The target is a DUF1878 family protein from Bacillaceae.

Target sequence: MEKLKVNAMEGNSSMDEFIGRIEKIEYYQTLLLKMVEEDHMPFYQMVIKEQLSKEDVDEILSICEKLSIKLEEQKAEGLLVFTPLLIEFSKTIQFKMNVKDTVTAMLKQQMYTPLMEEFMKLLK

Starting nanobody, numbered sequentially along the chain: DVQLQESGGGLVQAGGSLRLSCAASGSTSGINGMGWWRQAPGKEREFVARINWIGSTKLADSVKGRFTISIDSAENTLALQMNRLKPEDTAVYYCFAAANRLYWGQGTQVTVSS

This is the structural model for those sequences.
Amino acid sequence: MEKLKVNAMEGNSSMDEFIGRIEKIEYYQTLLLKMVEEDHMPFYQMVIKEQLSKEDVDEILSICEKLSIKLEEQKAEGLLVFTPLLIEFSKTIQFKMNVKDTVTAMLKQQMYTPLMEEFMKLLK
Amino acid sequence: DVQLQESGGGLVQAGGSLRLSCAASGSTSGINGMGWWRQAPGKEREFVARINWIGSTKLADSVKGRFTISIDSAENTLALQMNRLKPEDTAVYYCFAAANRLYWGQGTQVTVSS
Repeated sequence: MEKLKVNAMEGNSSMDEFIGRIEKIEYYQTLLLKMVEEDHMPFYQMVIKEQLSKEDVDEILSICEKLSIKLEEQKAEGLLVFTPLLIEFSKTIQFKMNVKDTVTAMLKQQMYTPLMEEFMKLLK
Repeated sequence: DVQLQESGGGLVQAGGSLRLSCAASGSTSGINGMGWWRQAPGKEREFVARINWIGSTKLADSVKGRFTISIDSAENTLALQMNRLKPEDTAVYYCFAAANRLYWGQGTQVTVSS
């Protein structure tokens, strides 16, 4: 006497499967982050830990590029203090990440170094 | 240090296309992103497009849908495909590389005639 196997039709929510996949990806992300030394690429680690979007990162990079151009121009004009550039930077990022931590992380990662060095002078 | 060499500028009629290229040489391993800024006479430099080290791209609103940025990692060459050009796109286009600092090319003139 052969038993018929009942074909189970998938009746569960595809939303639950999708959520489970996202949770697995987030778990793997956490594990990968723990495998990285704390001072390795600290700006990118902050982006991950603060859960910044691509758009957030693009905005931060855009302001750094703009202000680096202004810094080069102002230095060529003989200016020595760049408080207005830091104010502009801070207004852009203050609701995304801590300003001093961001400058510190970018310096350690060697990003926009002339600009971040001037900012660090003002934040000390 | 990074050296950047632009090419591909020139004169084109409105509605036409141009492809700019930028070859990077020197200490290129530290580059976090590359892109283009432009400057029209009497105006400040204006962002055009960027591609970062993970391949994420951003374009200025004024060029979205018309310009495409890409990088050939085998040749270490950045490209800007410019379609449906308008007279307001007339400018000197500067390639940049973002690394420990910003590096700039010498610029290439793009002129769009009506």

All structures and outcomes here are computed rather than measured, so they may be mistaken.

## Candidate 1

In the binder's CDR3, Leu102 rests against target Glu65, Ser68 and Tyr112. What happens on mutating leucine 102 to glutamine?

Result: Predicted affinity falls, and the starting design remains the running best. The model cannot place the binder reliably; a polar amide may be a poor substitute for leucine's nonpolar packing.

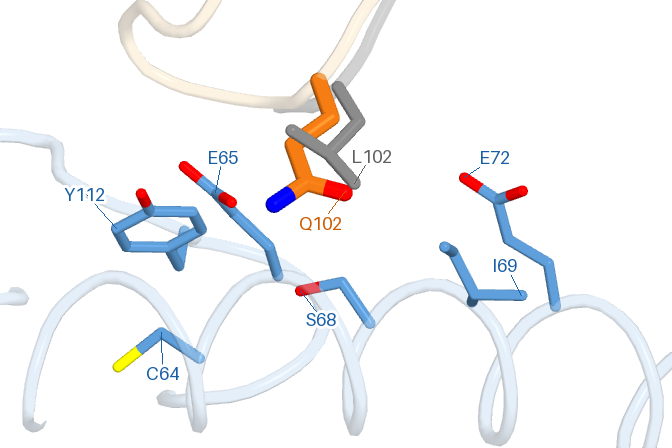
Leucine 102 (gray) to glutamine (orange), overlaid on the earlier pose, with target residues including Glu65, Ser68 and Tyr112 in blue. Only one of the repeated predictions is pictured each time, with dashes for its possible hydrogen bonds; the text counts only contacts that most of the models share.

## Candidate 2

Binder Ala98 touches target Tyr112, and binder Asn100 hydrogen-bonds through its backbone to target Thr113. How do alanine 98 to phenylalanine and asparagine 100 to valine fare?

Result: The pair is inferior by the score. No dependable binding mode emerges. The ring may crowd a small space, though either mutation could be responsible.

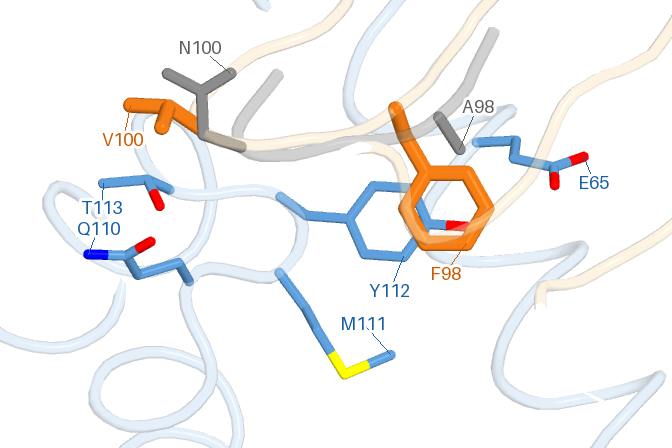
Alanine 98 to phenylalanine and asparagine 100 to valine, near target Tyr112 and Thr113.

## Candidate 3

Binder Ala98 and Leu102 both touch target Tyr112. What follows from alanine 98 to phenylalanine with leucine 102 to tryptophan?

Result: Predicted binding is reduced. The binder's placement is uncertain, perhaps because two large rings cannot fit beside the same tyrosine.

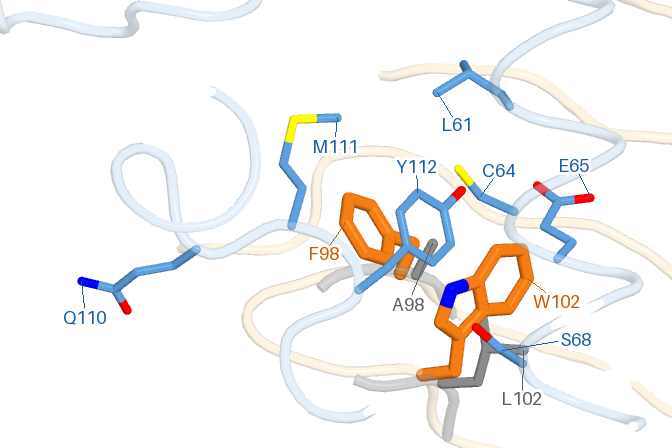
Alanine 98 to phenylalanine and leucine 102 to tryptophan, overlaid on the earlier pose near target Glu65 and Tyr112.

## Candidate 4

What does leucine 102 to tryptophan do alone, where the leucine meets target Glu65, Ser68 and Tyr112?

Result: This candidate is less likely to bind, by the model. Again the pose is unresolved, suggesting that tryptophan by itself is too bulky here.

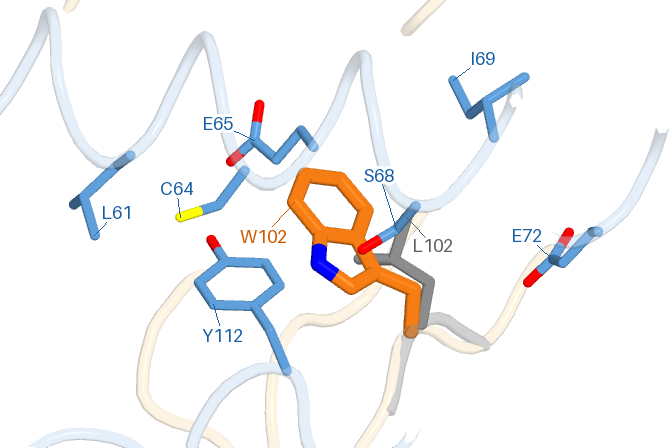
Leucine 102 to tryptophan, overlaid on the earlier pose near target Glu65, Ser68 and Tyr112.

## Candidate 5

Binder Trp53, in CDR2, lies against target Tyr44, and binder Phe96, in CDR3, against target Glu65. What comes of tryptophan 53 to phenylalanine with phenylalanine 96 to tyrosine?

Result: The modelled interface improves, making this the running best. Phe53 keeps target Tyr44 and adds Leu61, while Tyr96 adds a hydrogen bond to target Glu65. Binder Asn52 and Ser56 gain hydrogen bonds to target Asp58, although binder Arg50 loses its salt bridge to Glu65. The smaller ring may seat CDR2 better, and a hydroxyl suits a carboxylate, but this candidate does not separate the two effects.

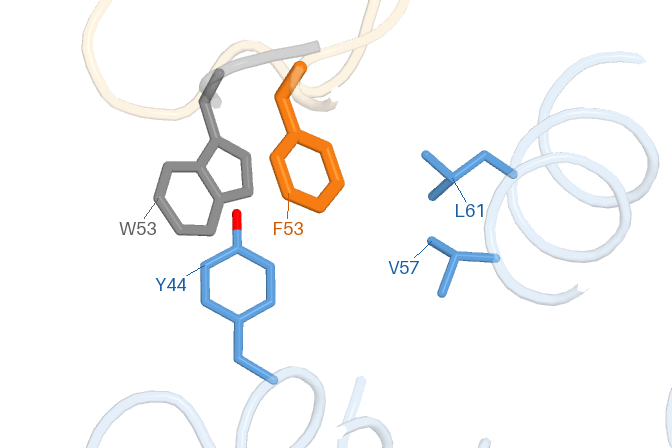
Tryptophan 53 to phenylalanine, beside target Tyr44, Val57 and Leu61.

## Candidate 6

Binder Phe53 touches target Tyr44 and Leu61, and binder Leu102 now meets target Ser68, Ile69 and Glu72. How do phenylalanine 53 to leucine and leucine 102 to valine compare?

Result: Predicted affinity falls sharply. The model finds no trustworthy arrangement, possibly because smaller side chains loosen two separate patches at once.

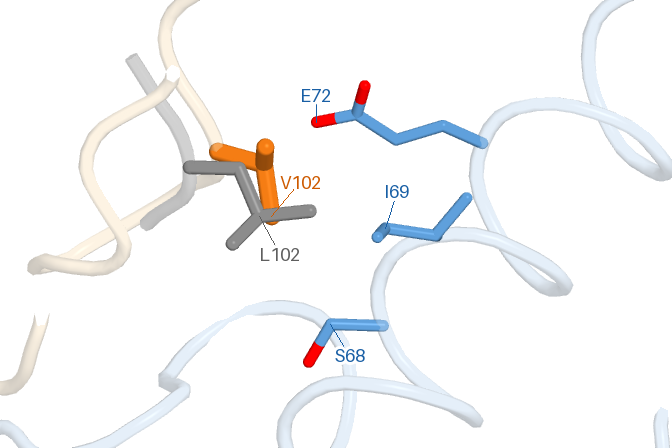
Leucine 102 to valine, beside target Ser68, Ile69 and Glu72.

## Candidate 7

In the binder's CDR1, Asn32 lightly brushes target Tyr44, Leu61, Met111 and Tyr112. What is the effect of asparagine 32 to phenylalanine?

Result: Predicted binding is improved, and the mutation joins the running best. Phe32 settles against target Leu61, Met111 and Tyr112, a largely hydrophobic patch that probably suits a ring better than an amide. Binder Trp37 also gains a hydrogen bond to target Glu65, while binder Phe53 loses contact with Leu61.

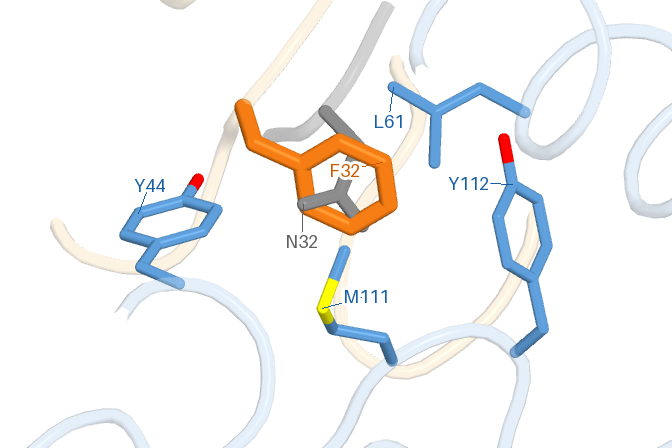
Asparagine 32 to phenylalanine, among target Tyr44, Leu61, Met111 and Tyr112.

## Candidate 8

In CDR2, binder Arg50 now touches target Ser62 and forms a salt bridge with Glu65, while binder Gly55 skims target Lys54 and Asp58. What about arginine 50 to isoleucine with glycine 55 to threonine?

Result: The modelled interface deteriorates. Thr55 contacts target Lys54 and Val57 and hydrogen-bonds to Asp58, but Ile50 hardly reaches target Glu65. Losing a positive charge beside this acidic helix probably outweighs the new contacts.

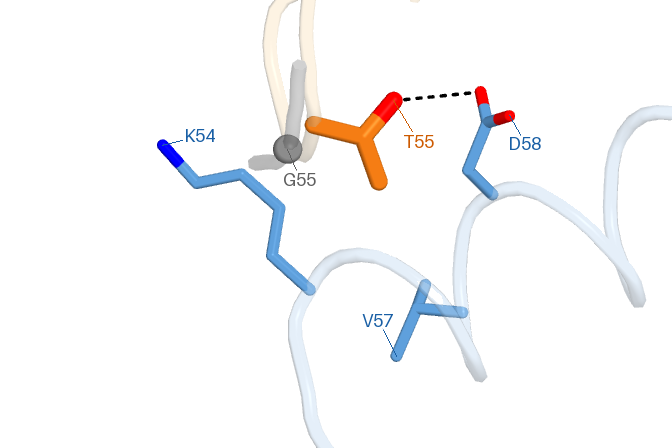
Glycine 55 to threonine, beside target Lys54, Val57 and Asp58.

## Candidate 9

Binder Gly55 sits at the edge of target Lys54 and Asp58, and binder Tyr96 hydrogen-bonds to target Glu65. What do glycine 55 to leucine and tyrosine 96 to aspartate bring?

Result: By the score, this candidate is inferior. Leu55 finds no lasting partner, and Asp96 puts a negative charge near target Glu65, which likely repels it. A salt bridge from binder Arg45 to target Glu73 also disappears.

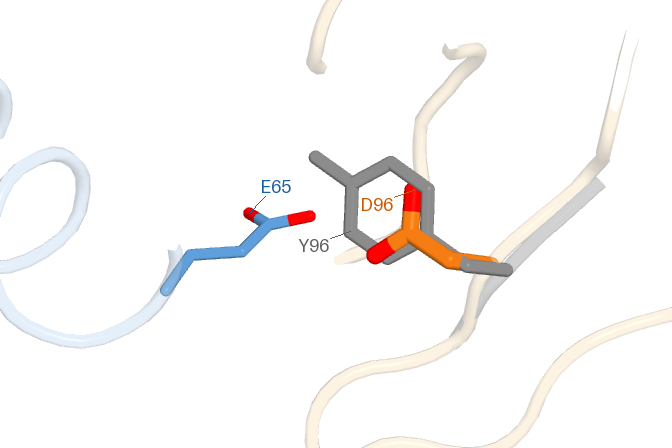
Tyrosine 96 to aspartate, beside target Glu65.

## Candidate 10

Binder Tyr96 bonds to target Glu65, and binder Arg101 leans on target Pro114. How does tyrosine 96 to phenylalanine fare with arginine 101 to glycine?

Result: Predicted binding is reduced. Phe96 still touches target Glu65 but cannot hydrogen-bond to it, and Gly101 scarcely reaches target Pro114. Binder Trp37 loses Glu65 too. The missing hydroxyl is a plausible cause, though it is not tested alone.

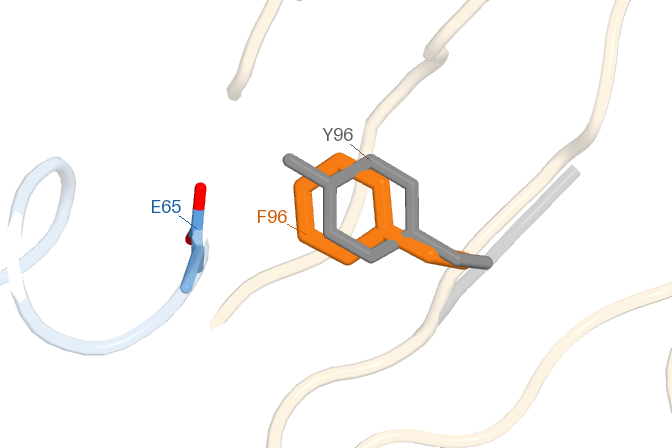
Tyrosine 96 to phenylalanine, beside target Glu65.

## Candidate 11

Binder Phe32 contacts target Leu61, Met111 and Tyr112, while binder Leu102 currently contacts target Ser68 and Tyr112. What follows from phenylalanine 32 to leucine with leucine 102 to methionine?

Result: Predicted affinity rises, and both mutations enter the running best. Leu32 holds target Met111 and Tyr112, while Met102 lies along target Ser68, Ile69 and Glu72. Binder Phe53 regains target Leu61, and binder Ile54 adds a backbone hydrogen bond to target Lys54. Flexible methionine may follow the helix better, and leucine may leave room for Phe53, but neither can be credited alone.

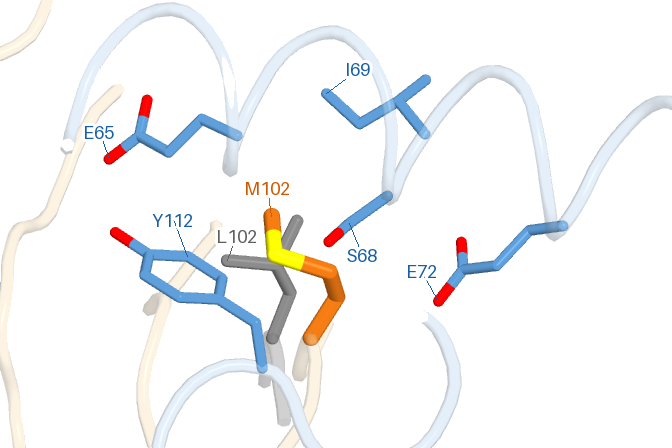
Leucine 102 to methionine, near target Ser68, Ile69 and Glu72.

## Candidate 12

Binder Asn52 hydrogen-bonds to target Asp58 and touches Leu61, and binder Tyr96 bonds to target Glu65. What happens with asparagine 52 to aspartate and tyrosine 96 to phenylalanine?

Result: The model rates this candidate far less likely to bind. It yields no reliable pose. Asp52 would plausibly repel target Asp58, while Phe96 lacks the bonding hydroxyl.

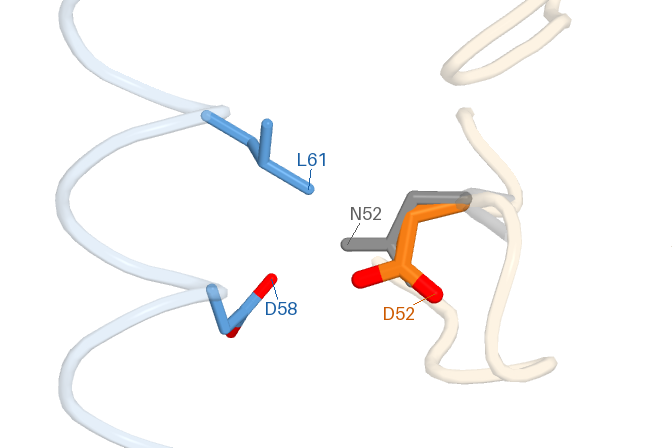
Asparagine 52 to aspartate, overlaid on the earlier pose near target Asp58 and Leu61.

## Candidate 13

Binder Arg50 now forms a salt bridge with target Asp58 and a hydrogen bond with Ser62. What does arginine 50 to leucine do?

Result: Predicted binding is greatly reduced. The binder has no settled position. Leucine can make neither interaction, so this single mutation suggests that Arg50 is a polar anchor.

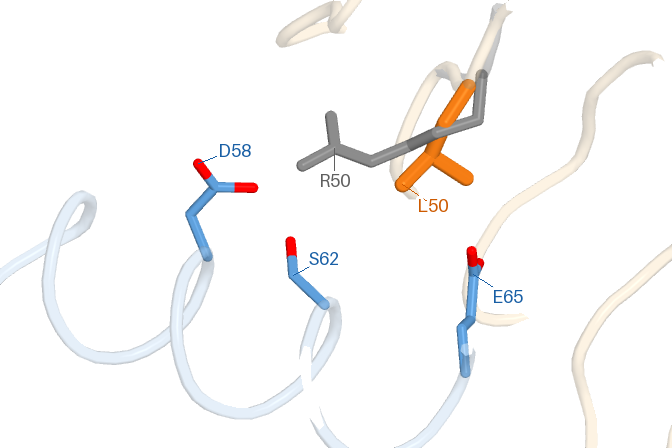
Arginine 50 to leucine, overlaid on the earlier pose near target Asp58, Ser62 and Glu65.

## Candidate 14

Binder Phe53 spans target Tyr44 and Leu61, and binder Arg101 touches target Pro114. What comes of phenylalanine 53 to isoleucine with arginine 101 to glycine?

Result: Predicted binding is essentially unchanged, and the running best stays. Ile53 keeps only target Leu61, and Gly101 grazes target Pro114. The Arg101 side chain seems dispensable, which points toward the lost hydroxyl as the cause in candidate 10.

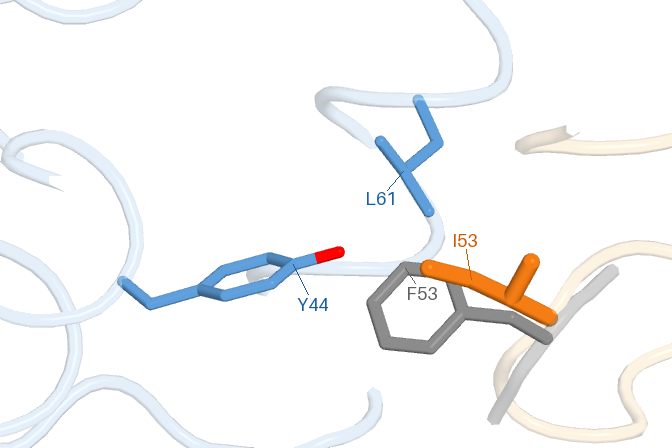
Phenylalanine 53 to isoleucine, beside target Tyr44 and Leu61.

## Candidate 15

Binder Asn52 engages target Asp58 and Leu61, and binder Met102 lines target Ser68, Ile69 and Glu72. How do asparagine 52 to leucine and methionine 102 to leucine compare?

Result: The pair is far inferior by the score. Its docking is uncertain. Since earlier running bests carry Leu102, losing the hydrogen bond to target Asp58 is the likelier main cause.

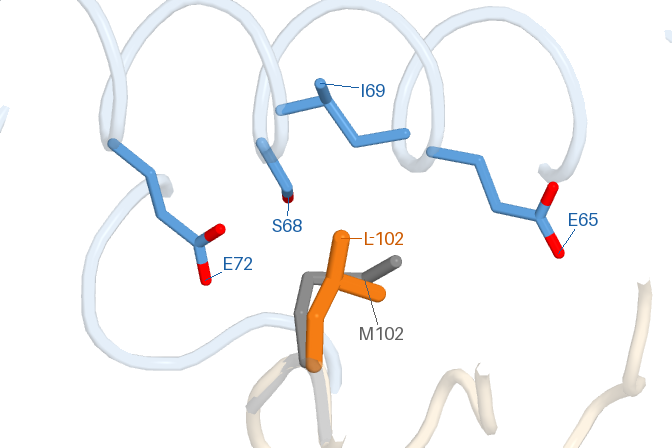
Methionine 102 to leucine, overlaid on the earlier pose near target Ser68, Ile69 and Glu72.

## Candidate 16

Binder Leu32 meets target Met111 and Tyr112, and binder Phe53 meets target Tyr44 and Leu61. What about leucine 32 to asparagine with phenylalanine 53 to proline?

Result: The modelled interface deteriorates severely. Asn32 retains only target Met111, Pro53 makes no consistent contact, and binder Ser56 loses its hydrogen bond to target Asp58. Reduced hydrophobic contact probably matters, and proline may also distort CDR2.

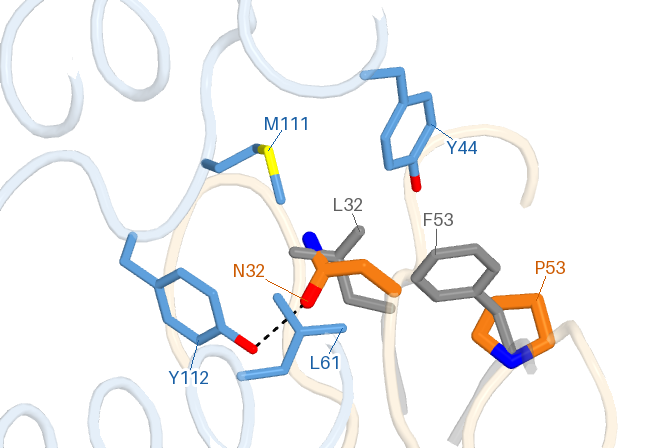
Leucine 32 to asparagine and phenylalanine 53 to proline, near target Tyr44, Leu61, Met111 and Tyr112.

## Candidate 17

With binder Phe53 on target Tyr44 and Leu61, and binder Met102 on target Ser68, Ile69 and Glu72, what do phenylalanine 53 to tryptophan and methionine 102 to phenylalanine bring?

Result: Predicted affinity falls. Trp53 keeps both partners, while Phe102 trades target Glu72 for Glu65 and Tyr112. These contacts do not clearly explain the decline.

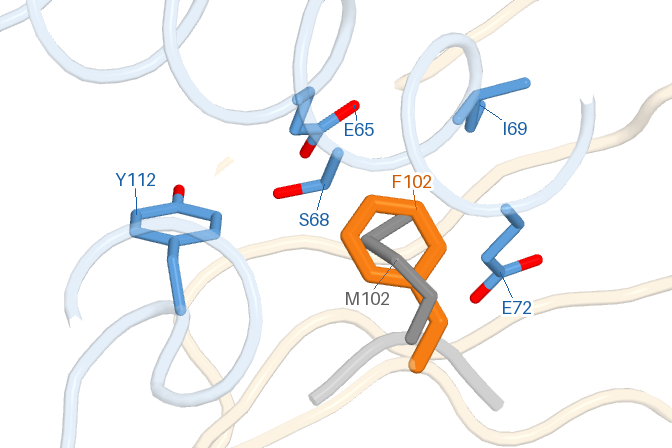
Methionine 102 to phenylalanine, near target Glu65, Ser68, Ile69, Glu72 and Tyr112.

## What does this target want from a binder?

The overall best is candidate 11, far superior to the start by the score. It carries asparagine 32 to leucine, tryptophan 53 to phenylalanine, phenylalanine 96 to tyrosine and leucine 102 to methionine, and its interface is confidently predicted.

Final sequence: DVQLQESGGGLVQAGGSLRLSCAASGSTSGILGMGWWRQAPGKEREFVARINFIGSTKLADSVKGRFTISIDSAENTLALQMNRLKPEDTAVYYCYAAANRMYWGQGTQVTVSS

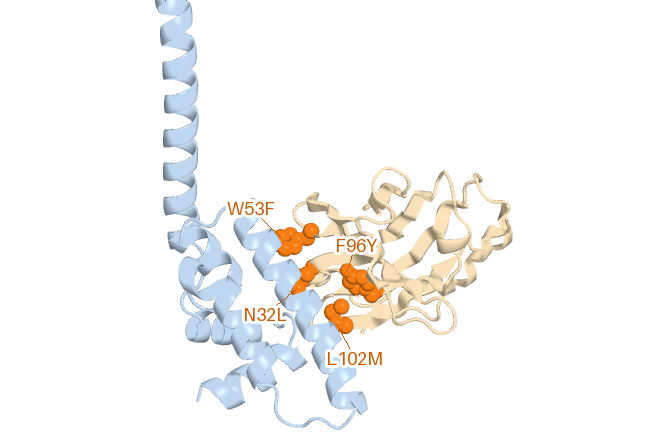
The final complex, with the target pale blue, the binder pale orange and side chains that differ from the start as orange spheres.

The predictions favor hydrogen-bond donors facing the target's acidic helix: binder Arg50, Asn52 and Ser56 around target Asp58, and binder Tyr96 at target Glu65. They also favor moderately sized hydrophobic side chains: binder Leu32 against target Met111 and Tyr112, binder Phe53 (or perhaps isoleucine) against target Leu61, and binder Met102 along target Ser68, Ile69 and Glu72. The backbones of binder Ala99 and Asn100 pair with target Tyr112 and Thr113, while framework Trp37 and Trp104 cover target Ile69.

By the model, the substitutions to avoid are leucine at binder position 50 and glutamine or tryptophan at 102. Paired mutations also argue, less directly, against acidic residues at 52 or 96, leucine at 52, proline at 53 and a large ring at 98.